The binder covered a largely helical surface of the target, a bacterial SnoaL-like domain-containing protein. A helix near the C-terminus presented a row of hydrophobic side chains ending in a phenylalanine, and a second helix and neighbouring loop residues completed the site. The binder was a nanobody (VHH) of 116 residues.

Target sequence: MSRPEPLARWHAIAESRDPAGLAGLLAEDVTFRSPAVHTPQEGRDLTTAYLSAAIVVLGPTLTYVREWYDASSAVLEFRAELDGLSVHGIDMLTWGADGRLTDFTVMVRPFTGLQKLIELMAAELFGQ

Starting nanobody sequence: EVQLVESGGGLVQPGRSLTLSCAASGFTRDLDAYGWYRQAPGKQRELVAAILAGAGSLADSVKGRFTISRDNAKNSIYLQMNSLRPEDTALYYCAAMSLSRSVRYWGQGTQVTVSS

Folding the sequences together gives this model.
């Protein structure tokens, strides 16, 4: 079966490591839920900033290993490696009828991998 | 409006330690991340440390010697500087970032001088 178009667009962005398409993929009112911070991040601009940084940090070693989807949502399981530490997580995506993402939730294990991810995200967000 | 006030700088001998503090006030609700930069005379300003969600990152030149931390209750960010070297001499700035407004806020800086 073919992937839903929003899921295919996300895969293209992640594979190319080019965040330029994010603004067109995200709904204006999208919610981003980080694996590190309790408070959801609201809106396209903030979500683009977090996902752009994540593409830079995770992109070099990230592979998607399994996925599940229906007409309006997907879960993508990924693995990555940051400074020799294993990162294993999921991206949970939901999109509306217009094909734009309305929710992007990330969960990560183990704790040491999550800590490294947050460390590198902080450096990336400030280094820009 | 956000204000960042650094403190804790001074003159110290090589091998000694110093703790820098940065108190944030004003509309700090929107701030996502905090950092410490430094600028030595004649050099470009460089990122020394950053912290997001309690996890810190350090520049390679200070790994193993410096630590960044945050106290959310006091709205304060700290840079613990151990085993100081003359090349750590610089003006140290606290910075904070609001990603939703695409803006960075800067403190005035606190001078650290490492010499005998």
């Amino acid at each position: 079966m073919s992937r839903p178009e929003p899921l295919a667009r996300w895969h293209a962005i992640a594979e190319s490591r080019d965040p330029a398409g994010l603004a067109g993929l995200l709904a204006e009112d999208v919610t981003f839920r980080s694996p590190a911070v309790h408070t959801p991040q609201e809106g396209r601009d903030l979500t683009t900033a977090y996902l752009s940084a994540a593409i830079v940090v995770l992109g070099p070693t990230l592979t998607y290993v399994r996925e599940w989807y229906d007409a309006s949502s997907a879960v993508l399981e990924f693995r990555a490696e940051l400074d020799g530490l294993s990162v294993h997580g999921i991206d949970m995506l939901t999109w509306g009828a217009d094909g734009r993402l309305t929710d992007f939730t990330v969960m990560v294990r183990p704790f040491t991998g999550l800590q490294k991810l947050i460390e590198l995200m902080a450096a990336e967000l400030f280094g820009q | 409006e956000v204000q960042l006030v650094e403190s804790g700088g001074g003159l110290v001998q090589p091998g000694r330690s110093l703790t820098l503090s940065c108190a944030a006030s004003g509309f700090t609700r929107d701030l996502d991340a905090y950092g410490w930069y430094r600028q030595a005379p004649g050099k470009q300003r460089e990122l020394v440390a950053a912290i997001l969600a309690g996890a810190g990152s350090l520049a390679d030149s200070v790994k193993g010697r410096f630590t960044i931390s945050r106290d959310n209750a006091k709205n304060s960010i700290y840079l613990q500087m151990n085993s100081l070297r003359p090349e750590d001499t610089a003006l140290y700035y606290c910075a904070a970032m609001s990603l939703s407004r695409s803006v960075r806020y800067w403190g005035q800086g606190t001078q650290v001088t490492v010499s005998s």

Residues are numbered sequentially along each chain, without an antibody numbering scheme. All structures and binding effects described here were computed, and none was measured.

In the starting complex, target F126 was surrounded by binder residues A33, Y37, L47, A50, M97 and R104, with Y37 and R104 also hydrogen-bonding to the target backbone. The binder's CDR2 lay along the target helix from I118 to A122, while L99 in CDR3 reached target L46, A49, Y50 and L125. Each step mutated the best design so far, called the reference, and was judged against it.

## Step 1: A53V

The mutation A53V in CDR2 reduced predicted binding. The alanine had rested against A36 in a target loop, but the valine variant could not be placed on the target with confidence. Valine branches close to the backbone, a shape that may have fitted poorly here. The starting design remained the reference.

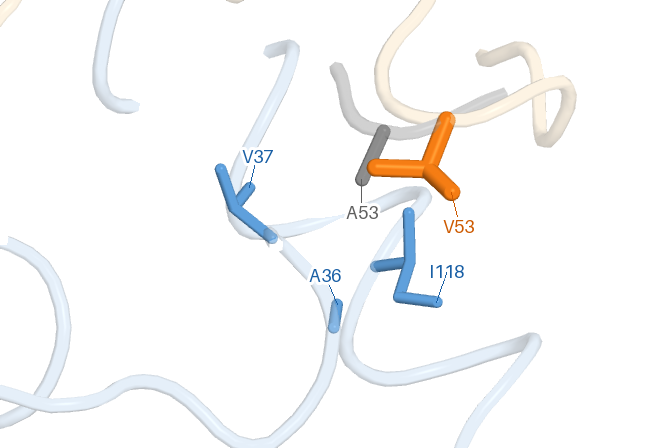
Binder mutation A53V, with the old side chain in gray, the new one in orange, and target A36, V37 and I118 in blue. In every panel, a dashed line is a polar contact in that particular model; the discussion ignores those that don't recur across predictions.

## Step 2: A50K

With A50K, also in CDR2, predicted binding was weaker. Binder A50 had touched target A122 and F126, and no reliable complex was obtained with lysine. A long, charged side chain was probably hard to accommodate against these nonpolar groups, so alanine was kept.

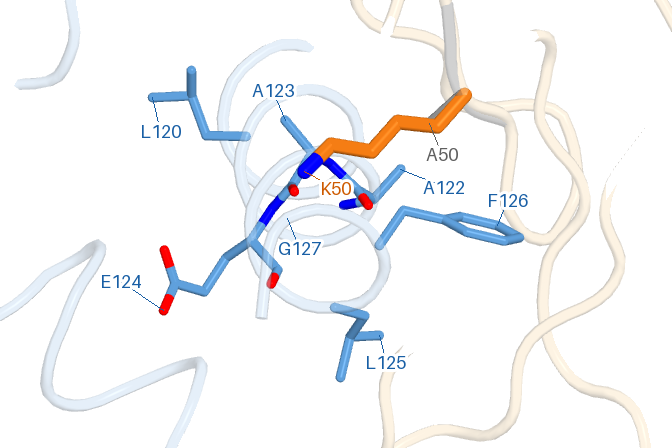
The A50K variant overlaid on the earlier design's pose, with target residues including A122, L125 and F126.

## Step 3: A55V

The CDR2 mutation A55V improved predicted binding. Alanine had contacted target I118, and valine kept that contact while extending to E119. Its extra methyl groups plausibly covered more of the helix surface, outweighing a lost contact between binder L99 and target L125. This variant became the reference.

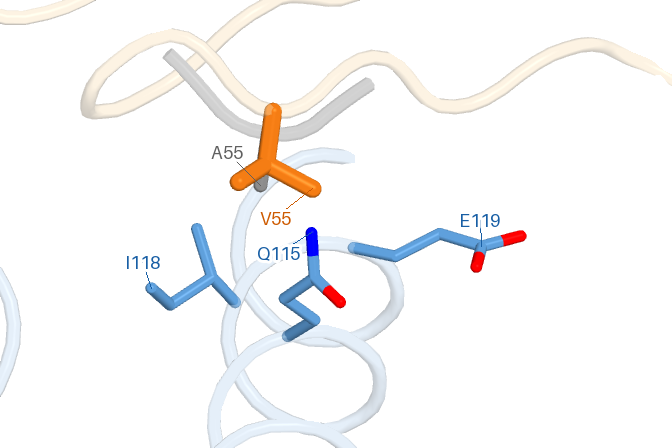
Binder mutation A55V beside target Q115, I118 and E119.

## Step 4: A53L

A53L made the nanobody less likely to bind, by the model. Leucine retained the alanine's contact with target A36 and added V37, so the contacts alone did not explain the decline. As with valine, a branched aliphatic shape may have sat awkwardly against this loop. The mutation was dropped.

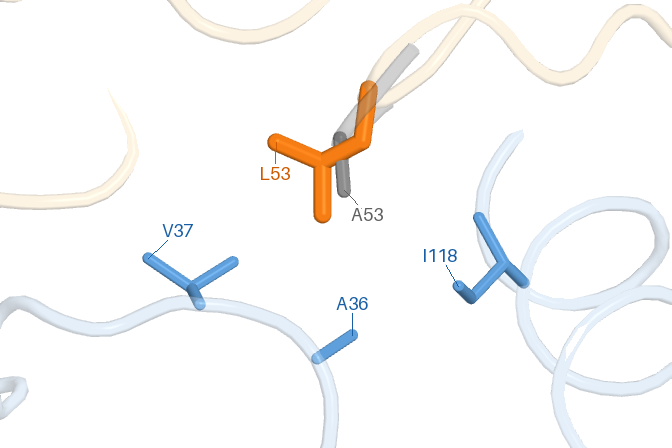
Binder mutation A53L near target A36, V37 and I118.

## Step 5: R104E

Predicted binding was essentially unchanged by R104E, a charge reversal in CDR3. The arginine had hydrogen-bonded to the backbone of target L125 and leaned on F126, whereas glutamate made no consistent contact with the target. These interactions apparently contributed little on balance, perhaps because water can satisfy an accessible backbone group about as well. The reference kept R104.

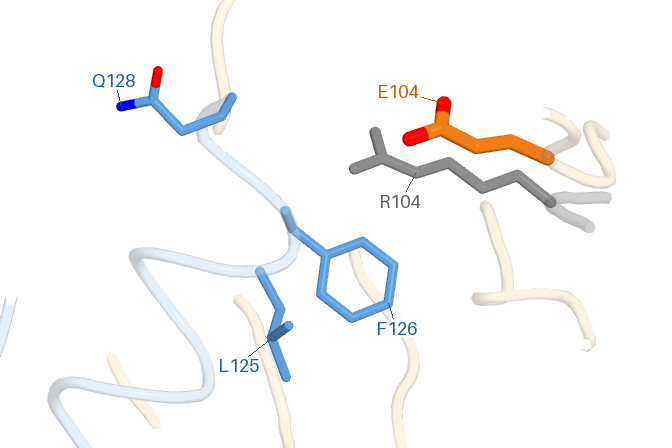
Binder mutation R104E with target L125, F126 and Q128.

## Step 6: A33R

A33R, in CDR1, was predicted to be severely damaging. The alanine had formed part of the pocket around target F126, and the arginine variant yielded no dependable binding geometry. Its large, charged side chain probably competed for the space occupied by the phenyl ring. Alanine stayed in place.

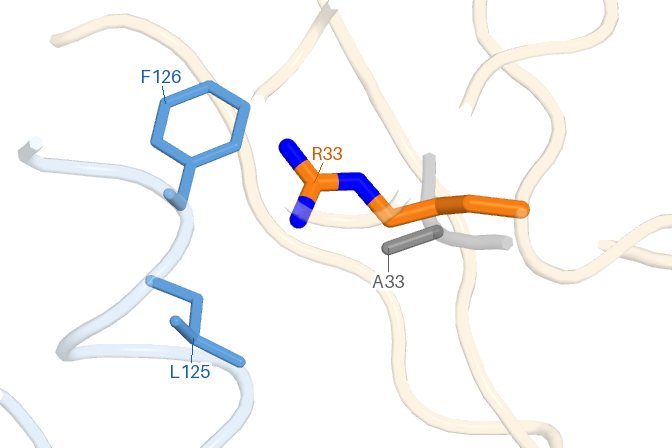
Binder mutation A33R next to target L125 and F126.

## Step 7: G56H

The CDR2 mutation G56H was predicted to be tolerated, with no clear gain or loss. Glycine and histidine alike only grazed target E119, although binder A50 lost its contact with target A122 in the variant. Position 56 seemed too peripheral for the added ring to matter, and the reference was retained.

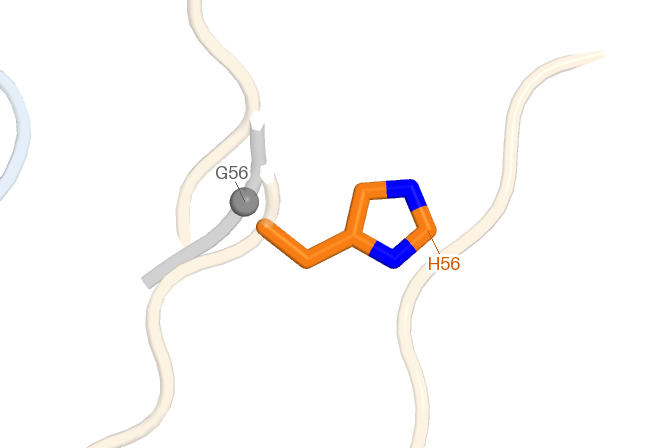
Binder mutation G56H, with no target residue near enough to be drawn.

## Step 8: A53F

With A53F, predicted binding was much stronger. Where alanine had reached only target A36, phenylalanine lay against S34, A36, V37, Y50 and I118, bridging the loop and both helices. Elsewhere, binder L52 gained a contact with target L125, and binder L99 met target A49 and L125 again.

Since valine and leucine had both fared worse than alanine, hydrophobicity alone was an unlikely explanation. A flat aromatic ring probably fitted a cleft that the branched side chains could not fill, and may have settled the neighbouring loops as it did so. The new reference carried A53F/A55V.

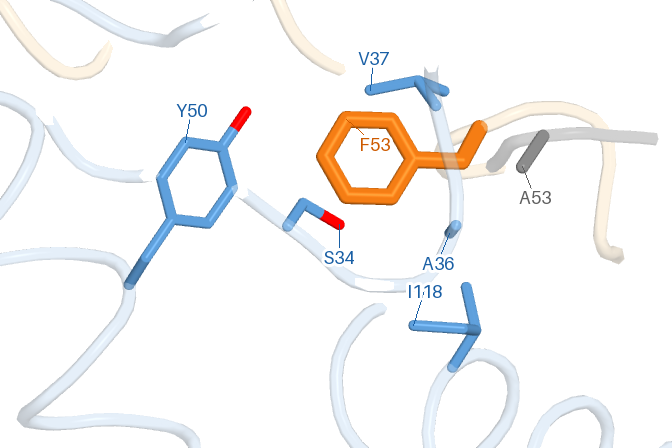
Binder mutation A53F among target S34, A36, V37, Y50 and I118.

## Step 9: F53V/S57K

The double CDR2 mutant F53V/S57K was far inferior by the score. In the reference, F53 had filled the cleft and S57 had touched target E119, but the variant had no trustworthy modelled complex. Lysine might in principle pair with that glutamate, yet any such attraction was insufficient here. This step alone could not divide the loss between the mutations, and neither was kept.

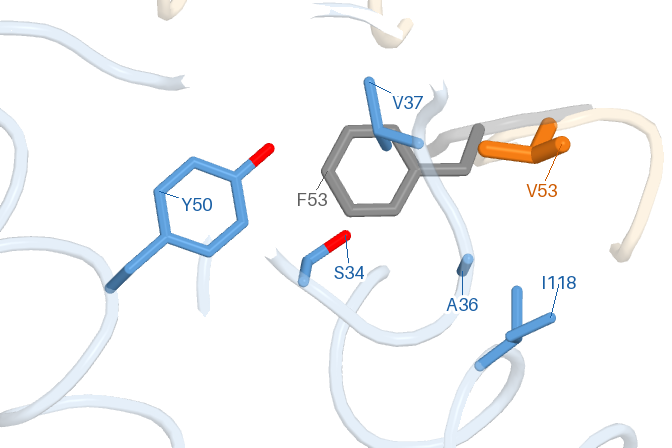
The binder's F53V mutation with target S34, A36, V37, Y50 and I118.

## Step 10: V55Y

V55Y greatly reduced predicted binding. Valine had sat against target I118 and E119, while tyrosine kept I118 and exchanged E119 for Q115. Given the earlier gain from alanine to valine, the position appeared to suit a compact hydrophobic group, with a phenol ring too long to lie in the same place. V55 was retained.

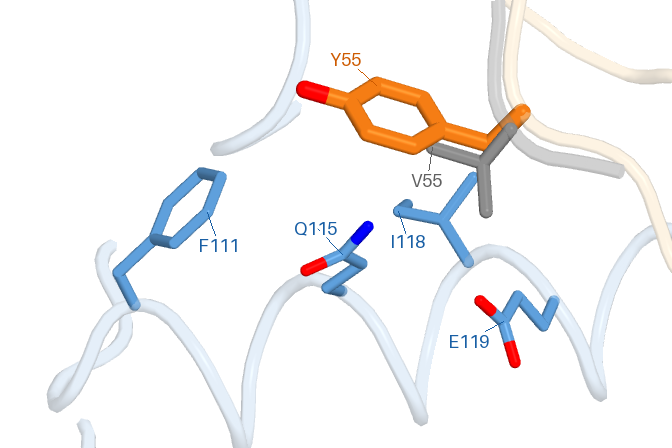
Binder mutation V55Y alongside target F111, Q115, I118 and E119.

## Step 11: F53V

On its own, F53V gave weaker predicted binding. Valine touched only target I118, giving up the ring's contacts with S34, A36, V37 and Y50. The loss spread, as binder L52 parted from target M121 and L125, and binder L99 from target L46. This supported the idea that F53 helped seat the wider interface. The decline was smaller than in step 9, suggesting that S57K had added to the damage there. The reference stood.

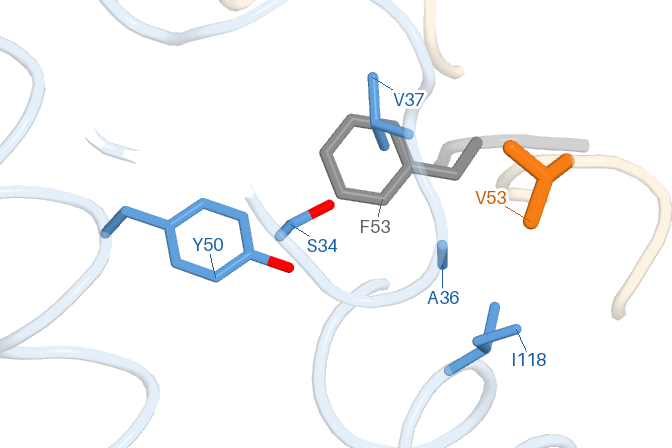
The single binder mutation F53V near target S34, A36, V37, Y50 and I118.

## Step 12: F53V/M97V

Combining CDR2 and CDR3 mutations in F53V/M97V made binding much less likely, by the model. V53 reached only target V37 and I118. At binder position 97, methionine had contacted target L125 and F126, but the shorter valine kept only F126. Because the pair fared worse than F53V alone, shortening residue 97 probably carried a cost of its own, at least in this background. Both mutations were discarded.

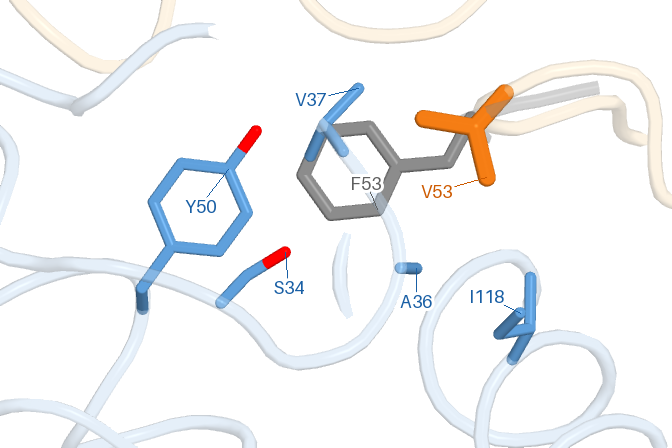
F53V from the binder's double mutation, with target S34, A36, V37, Y50 and I118.

## Step 13: D32N/F53I

Predicted binding was much weaker with D32N/F53I. Isoleucine at position 53 stayed against target A36 and V37 but lost S34, Y50 and I118, so it no longer joined the loop to the helices. In CDR1, D32 had been in marginal contact with target Q41, L46 and Y50, and N32 merely brushed Q41 and Y50. The contacts pointed to the missing ring as the likelier cause, although the mutations were not separated. The variant was set aside.

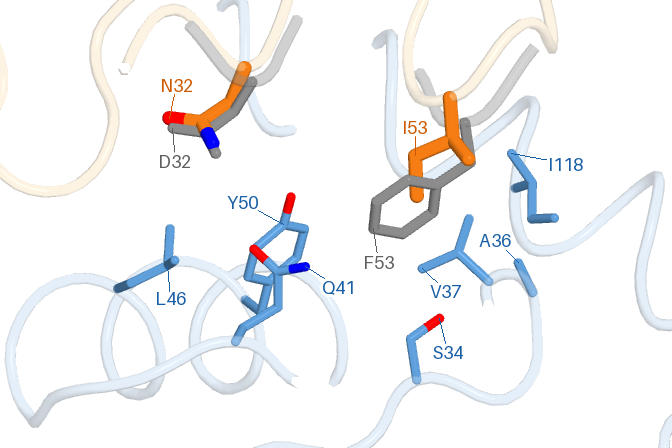
Binder mutations D32N/F53I with target S34, A36, V37, Q41, L46, Y50 and I118.

## Step 14: D32N/M97I

The pair D32N/M97I was predicted to be advantageous. With F53 in place, binder N32 formed a hydrogen bond to target Y50, which the aspartate had only skimmed. I97 preserved the methionine's contacts with target L125 and F126.

A neutral amide is less costly to bury than a carboxylate and can both donate and accept hydrogen bonds. Isoleucine has less flexibility to lose on binding than methionine, yet reaches further than valine. Either effect could have contributed, and neither mutation was tested alone. Both were carried forward, giving the reference D32N/A53F/A55V/M97I.

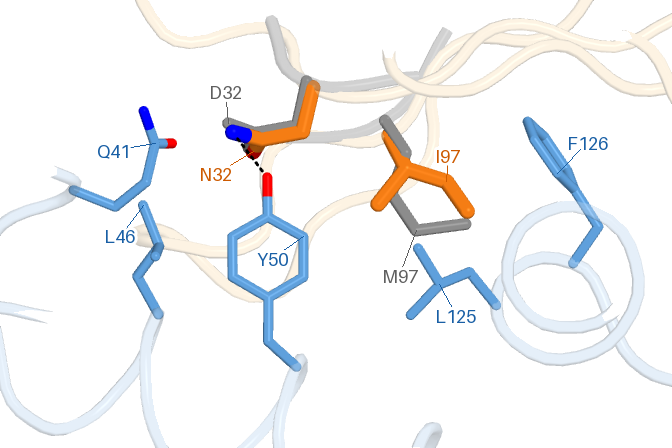
Binder mutations D32N/M97I with target Q41, L46, Y50, L125 and F126.

## Step 15: A95F

A95F, at the base of CDR3, sharply reduced predicted binding. The alanine had been only just within reach of target F126, and the phenylalanine variant could not be positioned reliably. A faint contact need not mean that there is room for a ring, and this one probably crowded the pocket that received F126. The reference kept A95.

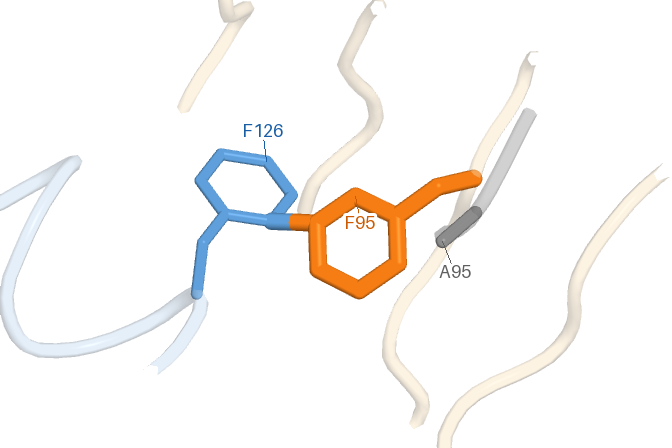
Binder mutation A95F beside target F126.

## Step 16: F53H

The F53H variant was inferior by the score. Histidine maintained contact with target A36 and V37 but not with S34, Y50 or I118. Although flat and aromatic, its ring is smaller and more polar than that of phenylalanine, which suggested that the cleft rewarded size and nonpolar character as well as shape. F53 was retained.

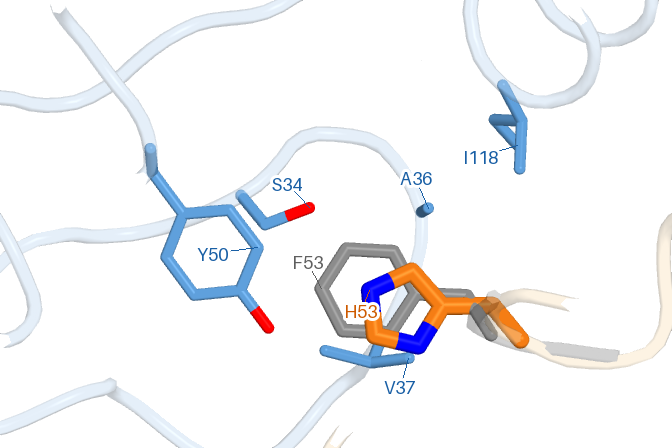
Binder mutation F53H among target S34, A36, V37, Y50 and I118.

## Step 17: V55Y

Repeated on the reference that now included D32N/M97I, V55Y weakened predicted binding. Tyrosine again met target Q115 and I118 in place of the valine's I118 and E119, and the hydrogen bond between binder N32 and target Y50 disappeared. The bulky ring may have shifted the nanobody enough to disturb another loop. Valine, preferred in both backgrounds, was kept.

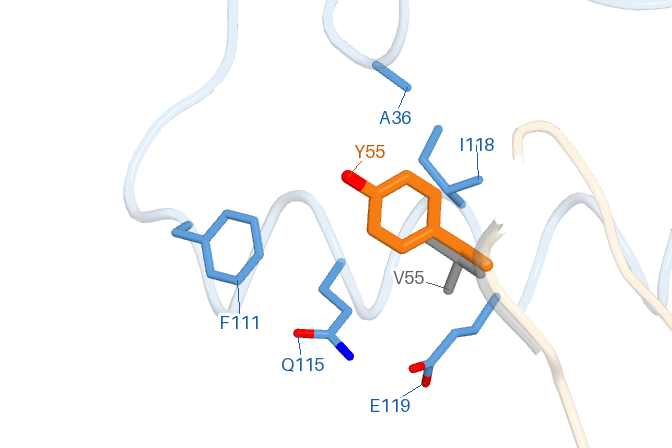
Binder mutation V55Y with target A36, F111, Q115, I118 and E119.

## Step 18: A50V

A50V was predicted to be damaging. Valine touched target A122 and F126 just as alanine had, but the surroundings changed. Binder A95 came against F126, while binder R104 lost both its contact with that ring and its hydrogen bond to the backbone of target L125. The added bulk probably displaced F126 within its pocket, a reading consistent with the poor result for lysine. The mutation was not adopted.

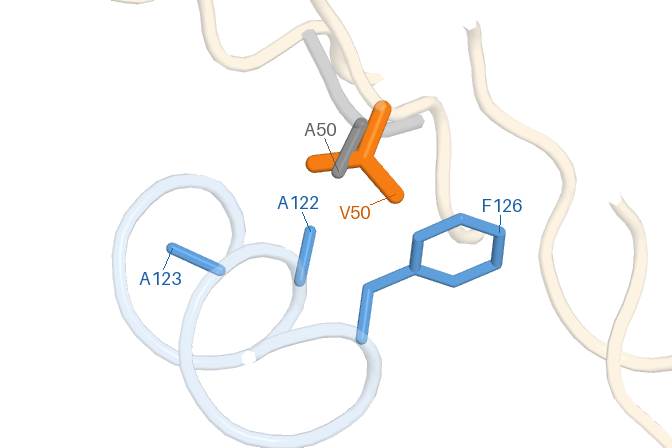
Binder mutation A50V near target A122, A123 and F126.

## The resulting design and the target's preferences

The best design of the series was that of step 14, which differed from the start by D32N/A53F/A55V/M97I. Its predicted binding was much stronger than that of the starting nanobody, and its interface was modelled with confidence.

Final nanobody sequence: EVQLVESGGGLVQPGRSLTLSCAASGFTRDLNAYGWYRQAPGKQRELVAAILFGVGSLADSVKGRFTISRDNAKNSIYLQMNSLRPEDTALYYCAAISLSRSVRYWGQGTQVTVSS

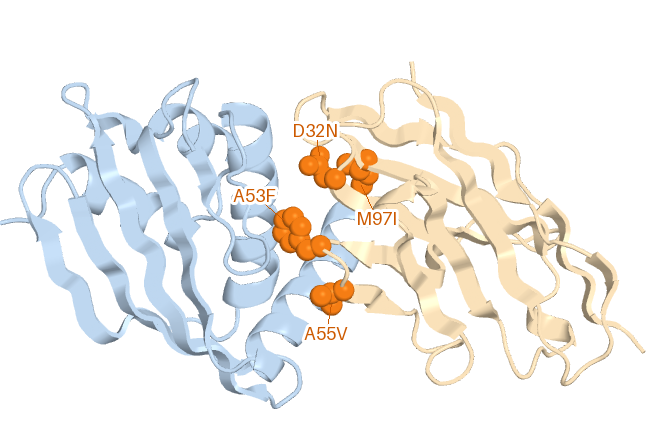
The whole final complex, with the target in pale blue, the binder in pale orange, and side chains that differ from the start as orange spheres.

The predictions favored a binder that enclosed target F126 and supplied a phenyl ring of its own. The pocket for F126 combined small residues at binder positions 33 and 50 with Y37, L47 and a hydrophobic residue at 97 long enough to reach target L125, such as isoleucine or methionine. Phenylalanine at binder position 53 spanned the cleft between the target's S34 to V37 loop, Y50 and I118, and gave the largest predicted gain of any step.

Around these anchors, the models favored a compact valine at 55 against target I118 and E119 and, together with I97, an asparagine at 32 hydrogen-bonded to target Y50. Binder L52 and L99 extended the nonpolar contact across the helices, although neither was varied. Positions 56 and 104 each tolerated the one substitution tried.

The changes to avoid, by these predictions, were added bulk or charge around the F126 pocket (binder positions 33, 50 and 95), a branched aliphatic residue or histidine at 53, and a ring as large as tyrosine at 55. Lysine at 57 and valine at 97 also appeared unfavorable, though each was seen only alongside F53V.